# Editing a minibinder against a clostridial nucleotidyltransferase

This site posed a mixed chemical problem: a binder had to cover an aromatic ring on a helix, lie across nearby serines, and meet a strand region carrying both acidic and basic side chains. The target was a predicted nucleotidyltransferase from Clostridia, possibly just one domain of it. All structures and outcomes here came from computation, and none was measured.

Target sequence: MVAEAVKRRREKDERARQELLERVKEALAALSRRVPFSRTYIFGSLARPGSFVEGVSDVDVAFEGLAEEDFFSALAFLSSRLGVDVDAVRLEDLAGSYLAATVKKEGILWTREG

Starting binder, 65 residues: PSRAEELEEELLALAEYMEREGIPTGREVREVMEAAEEKDEATRERVLRLLIKAVKRRIRAHLAQ

This is the structural model for those sequences.
Amino acid sequence: MVAEAVKRRREKDERARQELLERVKEALAALSRRVPFSRTYIFGSLARPGSFVEGVSDVDVAFEGLAEEDFFSALAFLSSRLGVDVDAVRLEDLAGSYLAATVKKEGILWTREG
Amino acid sequence: PSRAEELEEELLALAEYMEREGIPTGREVREVMEAAEEKDEATRERVLRLLIKAVKRRIRAHLAQ
């Protein structure tokens, strides 16, 4: 009984992860029509099957080619559209860090054409 | 004051600090804050909280240079 309840919760969270991932891709597509950038990496728990907890986990995104002056509007756009907390960074601001390397290695790449 | 008003006061103070200290994008923060006024209360509060977090990160990064 308890083991089955835990299993059902994990399955629910994994469905929520997949649904939110698709919503994030749609939001990035919408953002790309307003603000120029080259690439986005979706990382953190949203990018790892089984790691996402609905209602708790953030959306983590890293932009490549997003100008400093567009950063706050991009953050607000995604947060407003997705209705969840978004933690965004510019990869240029993380150059040479372990985080930047991890994001590129483990993140889900999103581009307007892809 | 409401929670959104408290968050706006904090964000405005941070943006003014950025502008006085020559830290990039303080003006853009104000513009985004003003645009958030058009959203429902919950969305506005979320946007303001996230902006404050991001602004504080920007200020810390600038001061560490």

Each round made one binder edit to the template, meaning the best design so far.

## Round 1: leucine 51 to phenylalanine

Changing leucine 51 to phenylalanine ranked far worse. Leu51, on the binder's third helix, had rested against target Phe72, and the variant could not be placed reliably. A rigid ring may have fitted that space poorly.

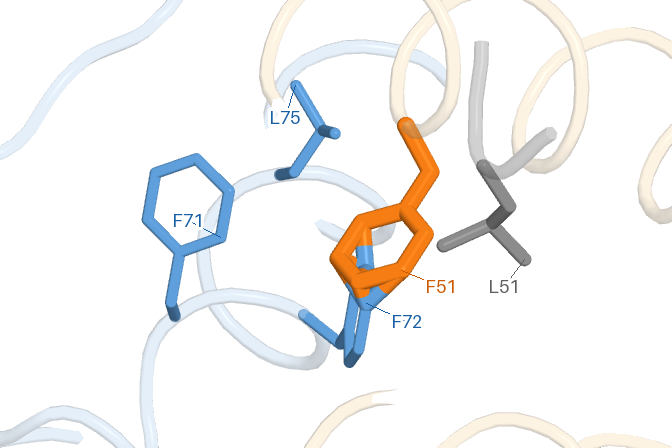
Leucine 51 to phenylalanine, with the old side chain gray, the new one orange, and target Phe71, Phe72 and Leu75 blue. In every panel, a dashed line is a polar contact in that particular model; the text counts only contacts that most of the models share.

## Round 2: valine 29 to tyrosine

Valine 29 to tyrosine also ranked far worse. Val29 had met target Phe72 from the second helix. No dependable binding arrangement emerged with tyrosine, which was plausibly too large there.

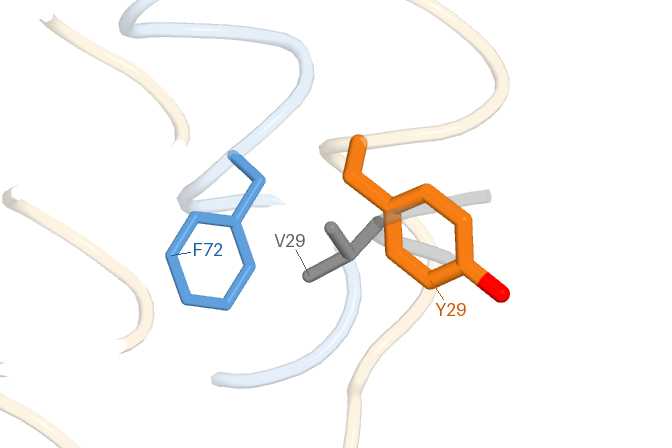
Valine 29 to tyrosine, overlaid on the template's pose beside target Phe72.

## Round 3: arginine 58 to valine

With arginine 58 changed to valine, the design ranked far worse. Arg58, on the third helix, had touched target Phe72 while sitting near the positive target Arg90. Valine removed that possible repulsion, yet left the complex uncertain, so the long side chain's reach may have mattered more.

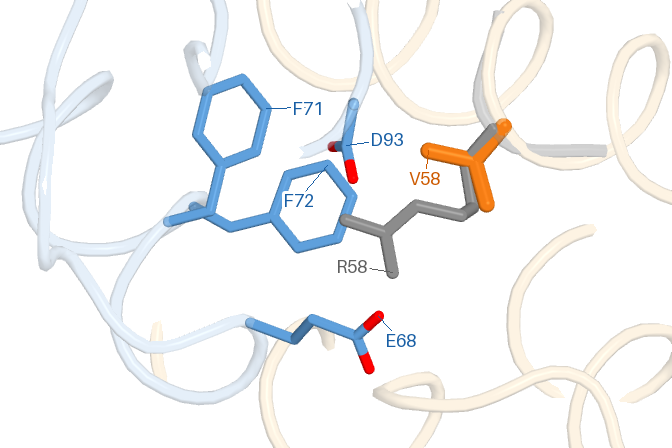
Arginine 58 to valine, with target Glu68, Phe71, Phe72 and Asp93.

## Round 4: arginine 49 to lysine

Arginine 49 to lysine ranked about the same and was not kept. The third-helix arginine had formed a salt bridge with target Asp85, whereas lysine found no lasting partner. That bridge appeared dispensable.

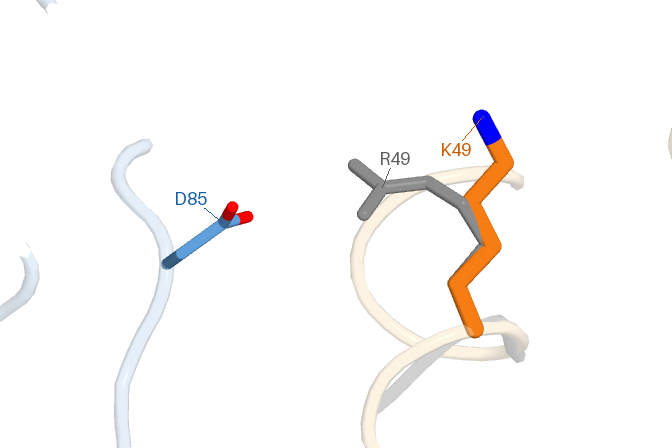
Arginine 49 to lysine, with target Asp85.

## Round 5: arginine 57 to tyrosine

The ranking was far worse after editing arginine 57 to tyrosine. Arg57, on the third helix, had paired with the negative target Asp87. Tyrosine cannot supply a positive charge, which may be why the variant had no trustworthy docked position.

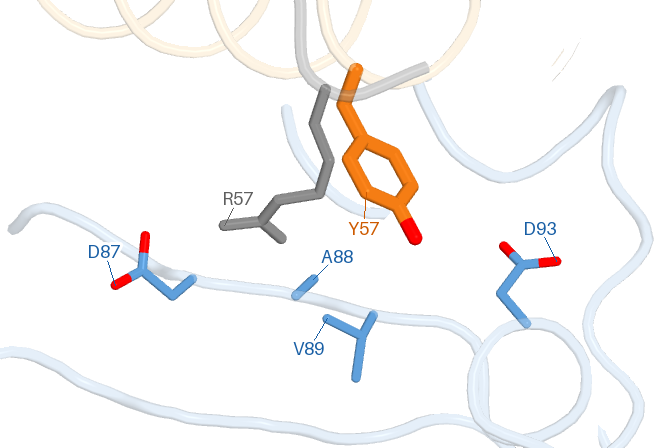
Arginine 57 to tyrosine, with target Asp87, Ala88, Val89 and Asp93.

## Round 6: arginine 46 to serine

Arginine 46 to serine ranked far worse. From the third helix, Arg46 had lain along target Gly83 and Val84, hydrogen bonded to the Gly83 backbone and formed a salt bridge with Asp85. The variant's placement was unreliable, probably because short, neutral serine could not cover those roles.

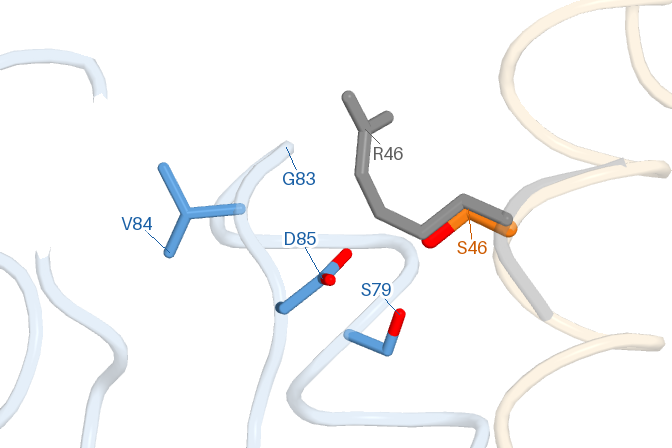
Arginine 46 to serine, overlaid on the template's pose near target Gly83, Val84 and Asp85.

## Round 7: leucine 50 to asparagine

Leucine 50 to asparagine ranked far better and became the template. This third-helix leucine had pressed a nonpolar group against target Asp85. Asparagine instead contacted target Leu75, Ser79 and Val86, hydrogen bonding to Ser79. A neutral amide seemed better suited to this partly polar spot.

Elsewhere, binder Pro24, Arg46 and Ala54 gained packing against target Glu68, Asp85 and Phe71, respectively, although Arg46 lost its backbone hydrogen bond to Gly83.

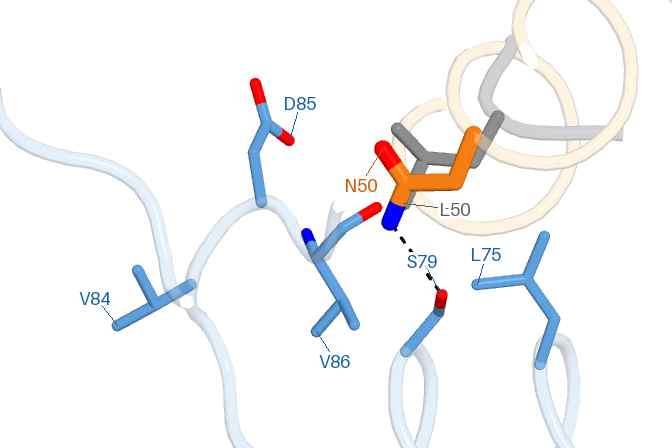
Leucine 50 to asparagine, with target Leu75, Ser79, Asp85 and Val86.

## Round 8: arginine 49 to histidine

Editing arginine 49 to histidine left the ranking about level, and the template stood. Histidine only grazed target Asp85, where arginine had made a salt bridge. The bridge again looked optional, though a new hydrogen bond from binder Glu38 to target Ser80 may have compensated.

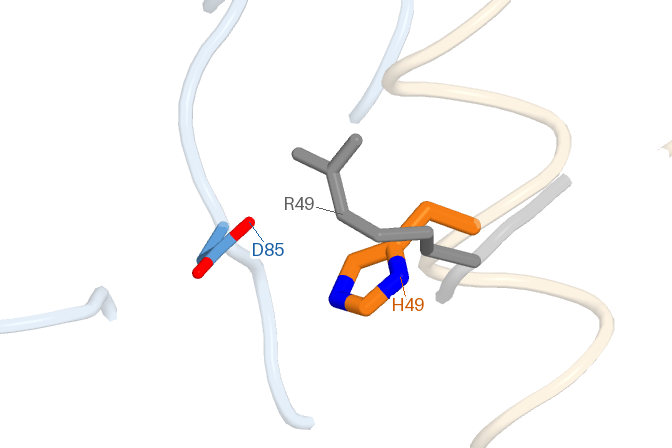
Arginine 49 to histidine, with target Asp85.

## Round 9: glutamate 28 to tyrosine

Glutamate 28 to tyrosine ranked much like the template and was dropped. On the second helix, Glu28 had only brushed target Glu69, while tyrosine lay against both Glu68 and Glu69. The extra contact brought no evident benefit, and binder Arg58 lost touch with target Phe72.

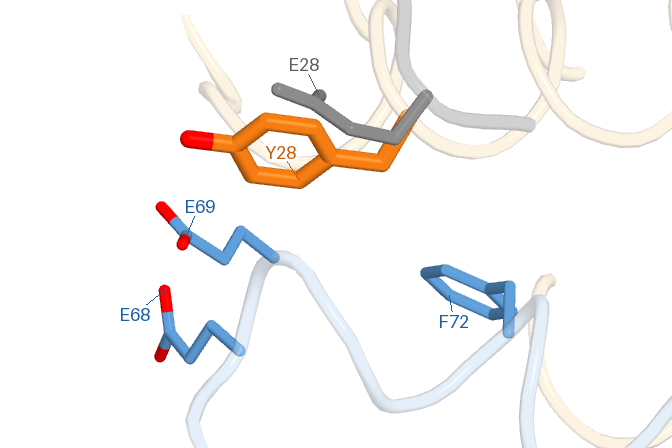
Glutamate 28 to tyrosine, with target Glu68, Glu69 and Phe72.

## Round 10: threonine 43 to tyrosine

The design ranked worse with threonine 43 changed to tyrosine. Thr43, early in the third helix, had sat against target Ser80, but tyrosine met Gly83 instead. Hydrogen bonds appeared elsewhere, while binder Asn50 lost contact with target Leu75. The bulkier residue may have altered how the helix sat.

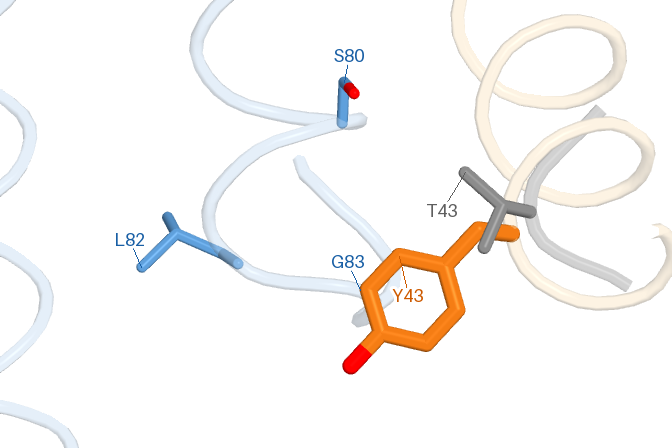
Threonine 43 to tyrosine, with target Ser80, Leu82 and Gly83.

## Round 11: asparagine 50 to glutamate

Asparagine 50 to glutamate ranked worse. It gave up the hydrogen bond to target Ser79 and the surrounding packing, and put a negative charge against target Asp85. Both the loss and the repulsion probably contributed, suggesting that polarity alone was not enough.

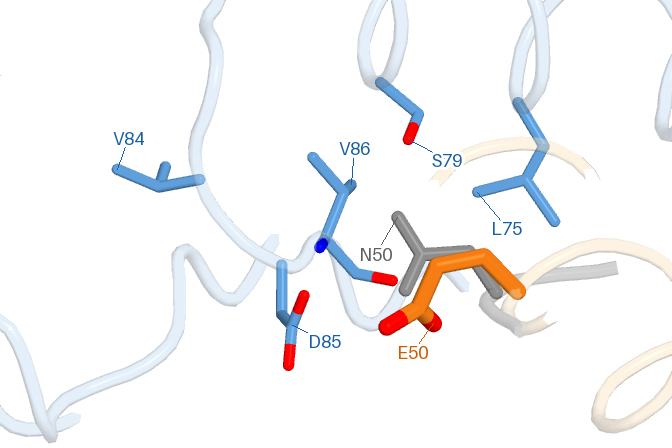
Asparagine 50 to glutamate, with target Leu75, Ser79, Asp85 and Val86.

## Round 12: lysine 39 to asparagine

Changing lysine 39 to asparagine ranked better, and it joined Asn50 in the template. Lys39, in a binder loop, had no consistent target contact, and asparagine only skimmed target Ser80. Binder Thr25 gained contact with target Phe72 as Pro24 left target Glu68. These small shifts did not clearly explain the gain.

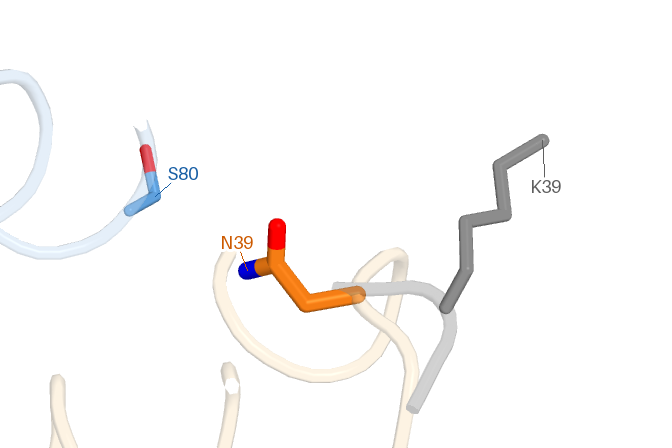
Lysine 39 to asparagine, with target Ser80.

## Round 13: serine 2 to threonine

Serine 2 to threonine made no real difference to the ranking and was not adopted. Neither residue engaged the target from this loop. Salt bridges from binder Arg46 to target Asp85 and binder Lys53 to target Asp58 disappeared without apparent cost.

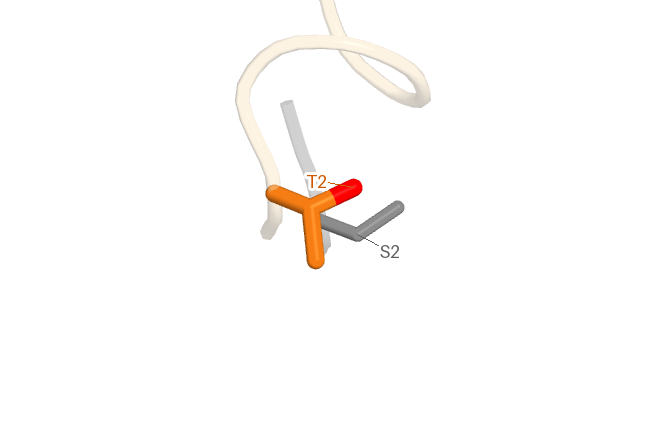
Serine 2 to threonine, with no target residue near enough to draw.

## Round 14: isoleucine 23 to valine

The ranking held about steady for isoleucine 23 to valine, so the template stayed. Neither side chain made a persistent target contact from this loop, which probably made one carbon easy to spare.

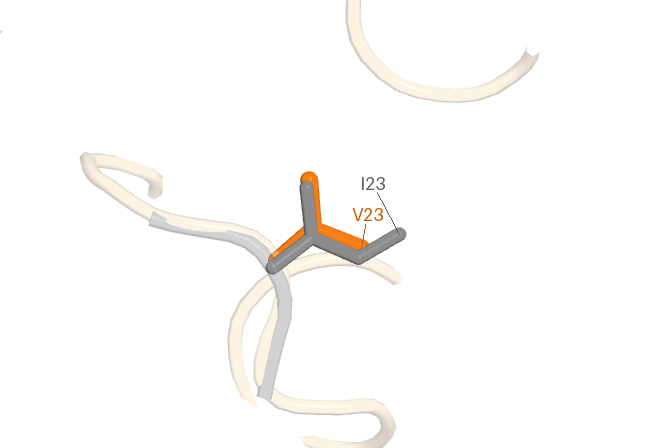
Isoleucine 23 to valine, with no target residue in drawing range.

## Round 15: glutamate 28 to leucine

Glutamate 28 to leucine ranked about the same and was set aside. Both touched target Glu69. With acidic, aromatic and aliphatic residues ranking alike, position 28 appeared to have little chemical preference.

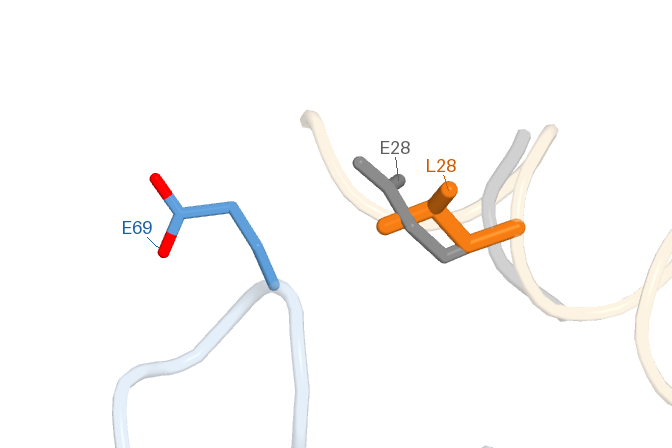
Glutamate 28 to leucine, with target Glu69.

## Round 16: leucine 51 to phenylalanine

On the updated template, leucine 51 to phenylalanine ranked worse. The ring kept leucine's contacts with target Phe72 and Leu75 and added Ala76. Polar contacts were rearranged, while binder Thr25 lost target Phe72 and binder Val47 lost target Ser79. Accommodating the ring may have disturbed its neighbours, consistent with round 1.

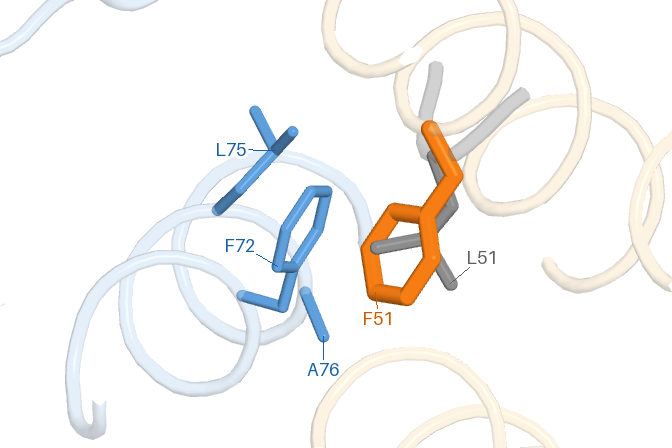
Leucine 51 to phenylalanine, with target Phe72, Leu75 and Ala76.

## Round 17: leucine 51 to methionine

Leucine 51 to methionine ranked roughly level, and leucine stayed. Methionine retained contact with target Phe72 but not Leu75. Its flexible nonpolar chain presumably adapted more readily than a ring.

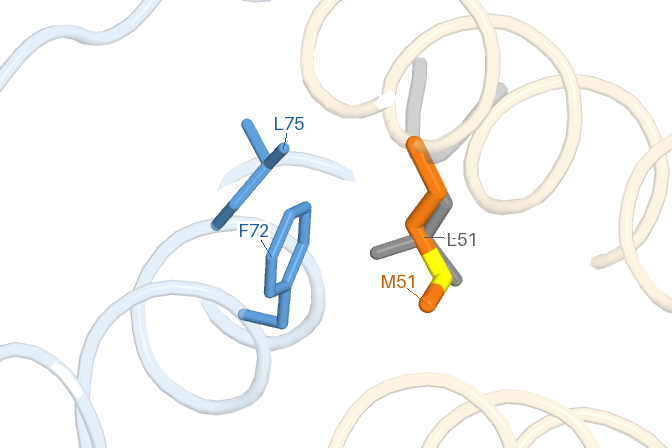
Leucine 51 to methionine, with target Phe72 and Leu75.

## Round 18: valine 47 to tyrosine

Editing valine 47 to tyrosine ranked far worse. Val47, on the third helix, had nestled against target Ala76, Ser79 and Ser80. Tyrosine lost Ser80, and binder Leu51 came away from target Phe72. Despite new polar contacts elsewhere, the large ring may have wedged the helices apart.

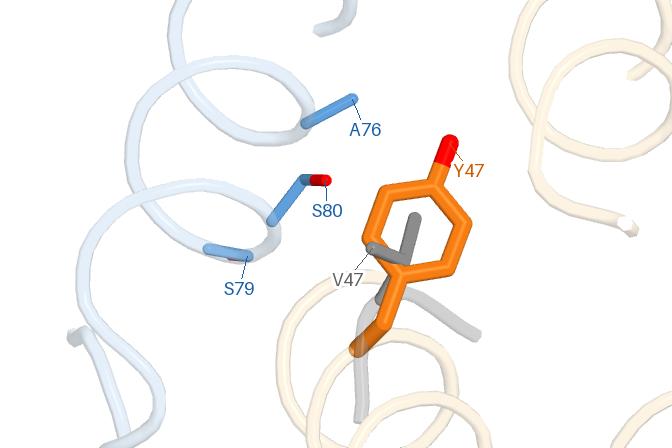
Valine 47 to tyrosine, with target Ala76, Ser79 and Ser80.

## The resulting design

The best design carried leucine 50 to asparagine and lysine 39 to asparagine. It ranked far better than the start, with a confidently predicted interface.

Final sequence: PSRAEELEEELLALAEYMEREGIPTGREVREVMEAAEENDEATRERVLRNLIKAVKRRIRAHLAQ

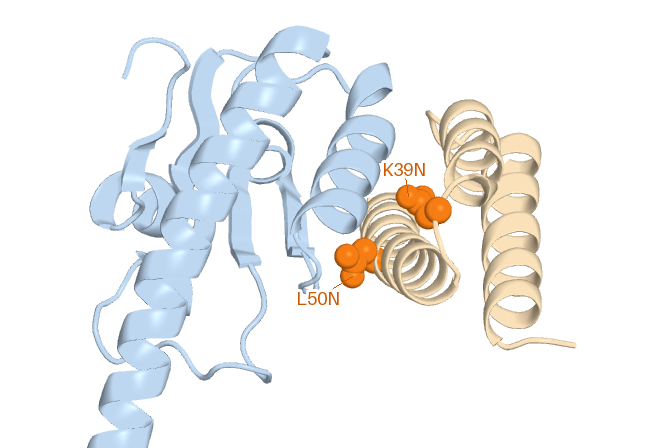
The final complex, with the target pale blue, the binder pale orange, and the edited Asn39 and Asn50 side chains as orange spheres.

## What this target wants from a binder

The predictions favored surrounding target Phe72 with binder Thr25, Val29, Val32, Leu51, Val55 and the long chain of Arg58. Beside target Ser80, they favored compact residues at binder positions 43 and 47. Aromatic replacements at 29, 43, 47 and 51 all ranked worse, though methionine was tolerated at 51.

At binder position 50, they favored a neutral amide able to hydrogen bond to target Ser79, over leucine or an acid beside target Asp85. Asparagine was also preferred at 39, for unclear reasons, while positions 2, 23, 28 and 49 tolerated the edits tried.

Along the target's acidic stretch, the predictions favored keeping binder Arg46 and Arg57 facing Asp85 and Asp87. On this evidence, the things to avoid were stripping out arginine at 46, 57 or 58, placing an acid at 50, and forcing large rings between the closely fitted helices.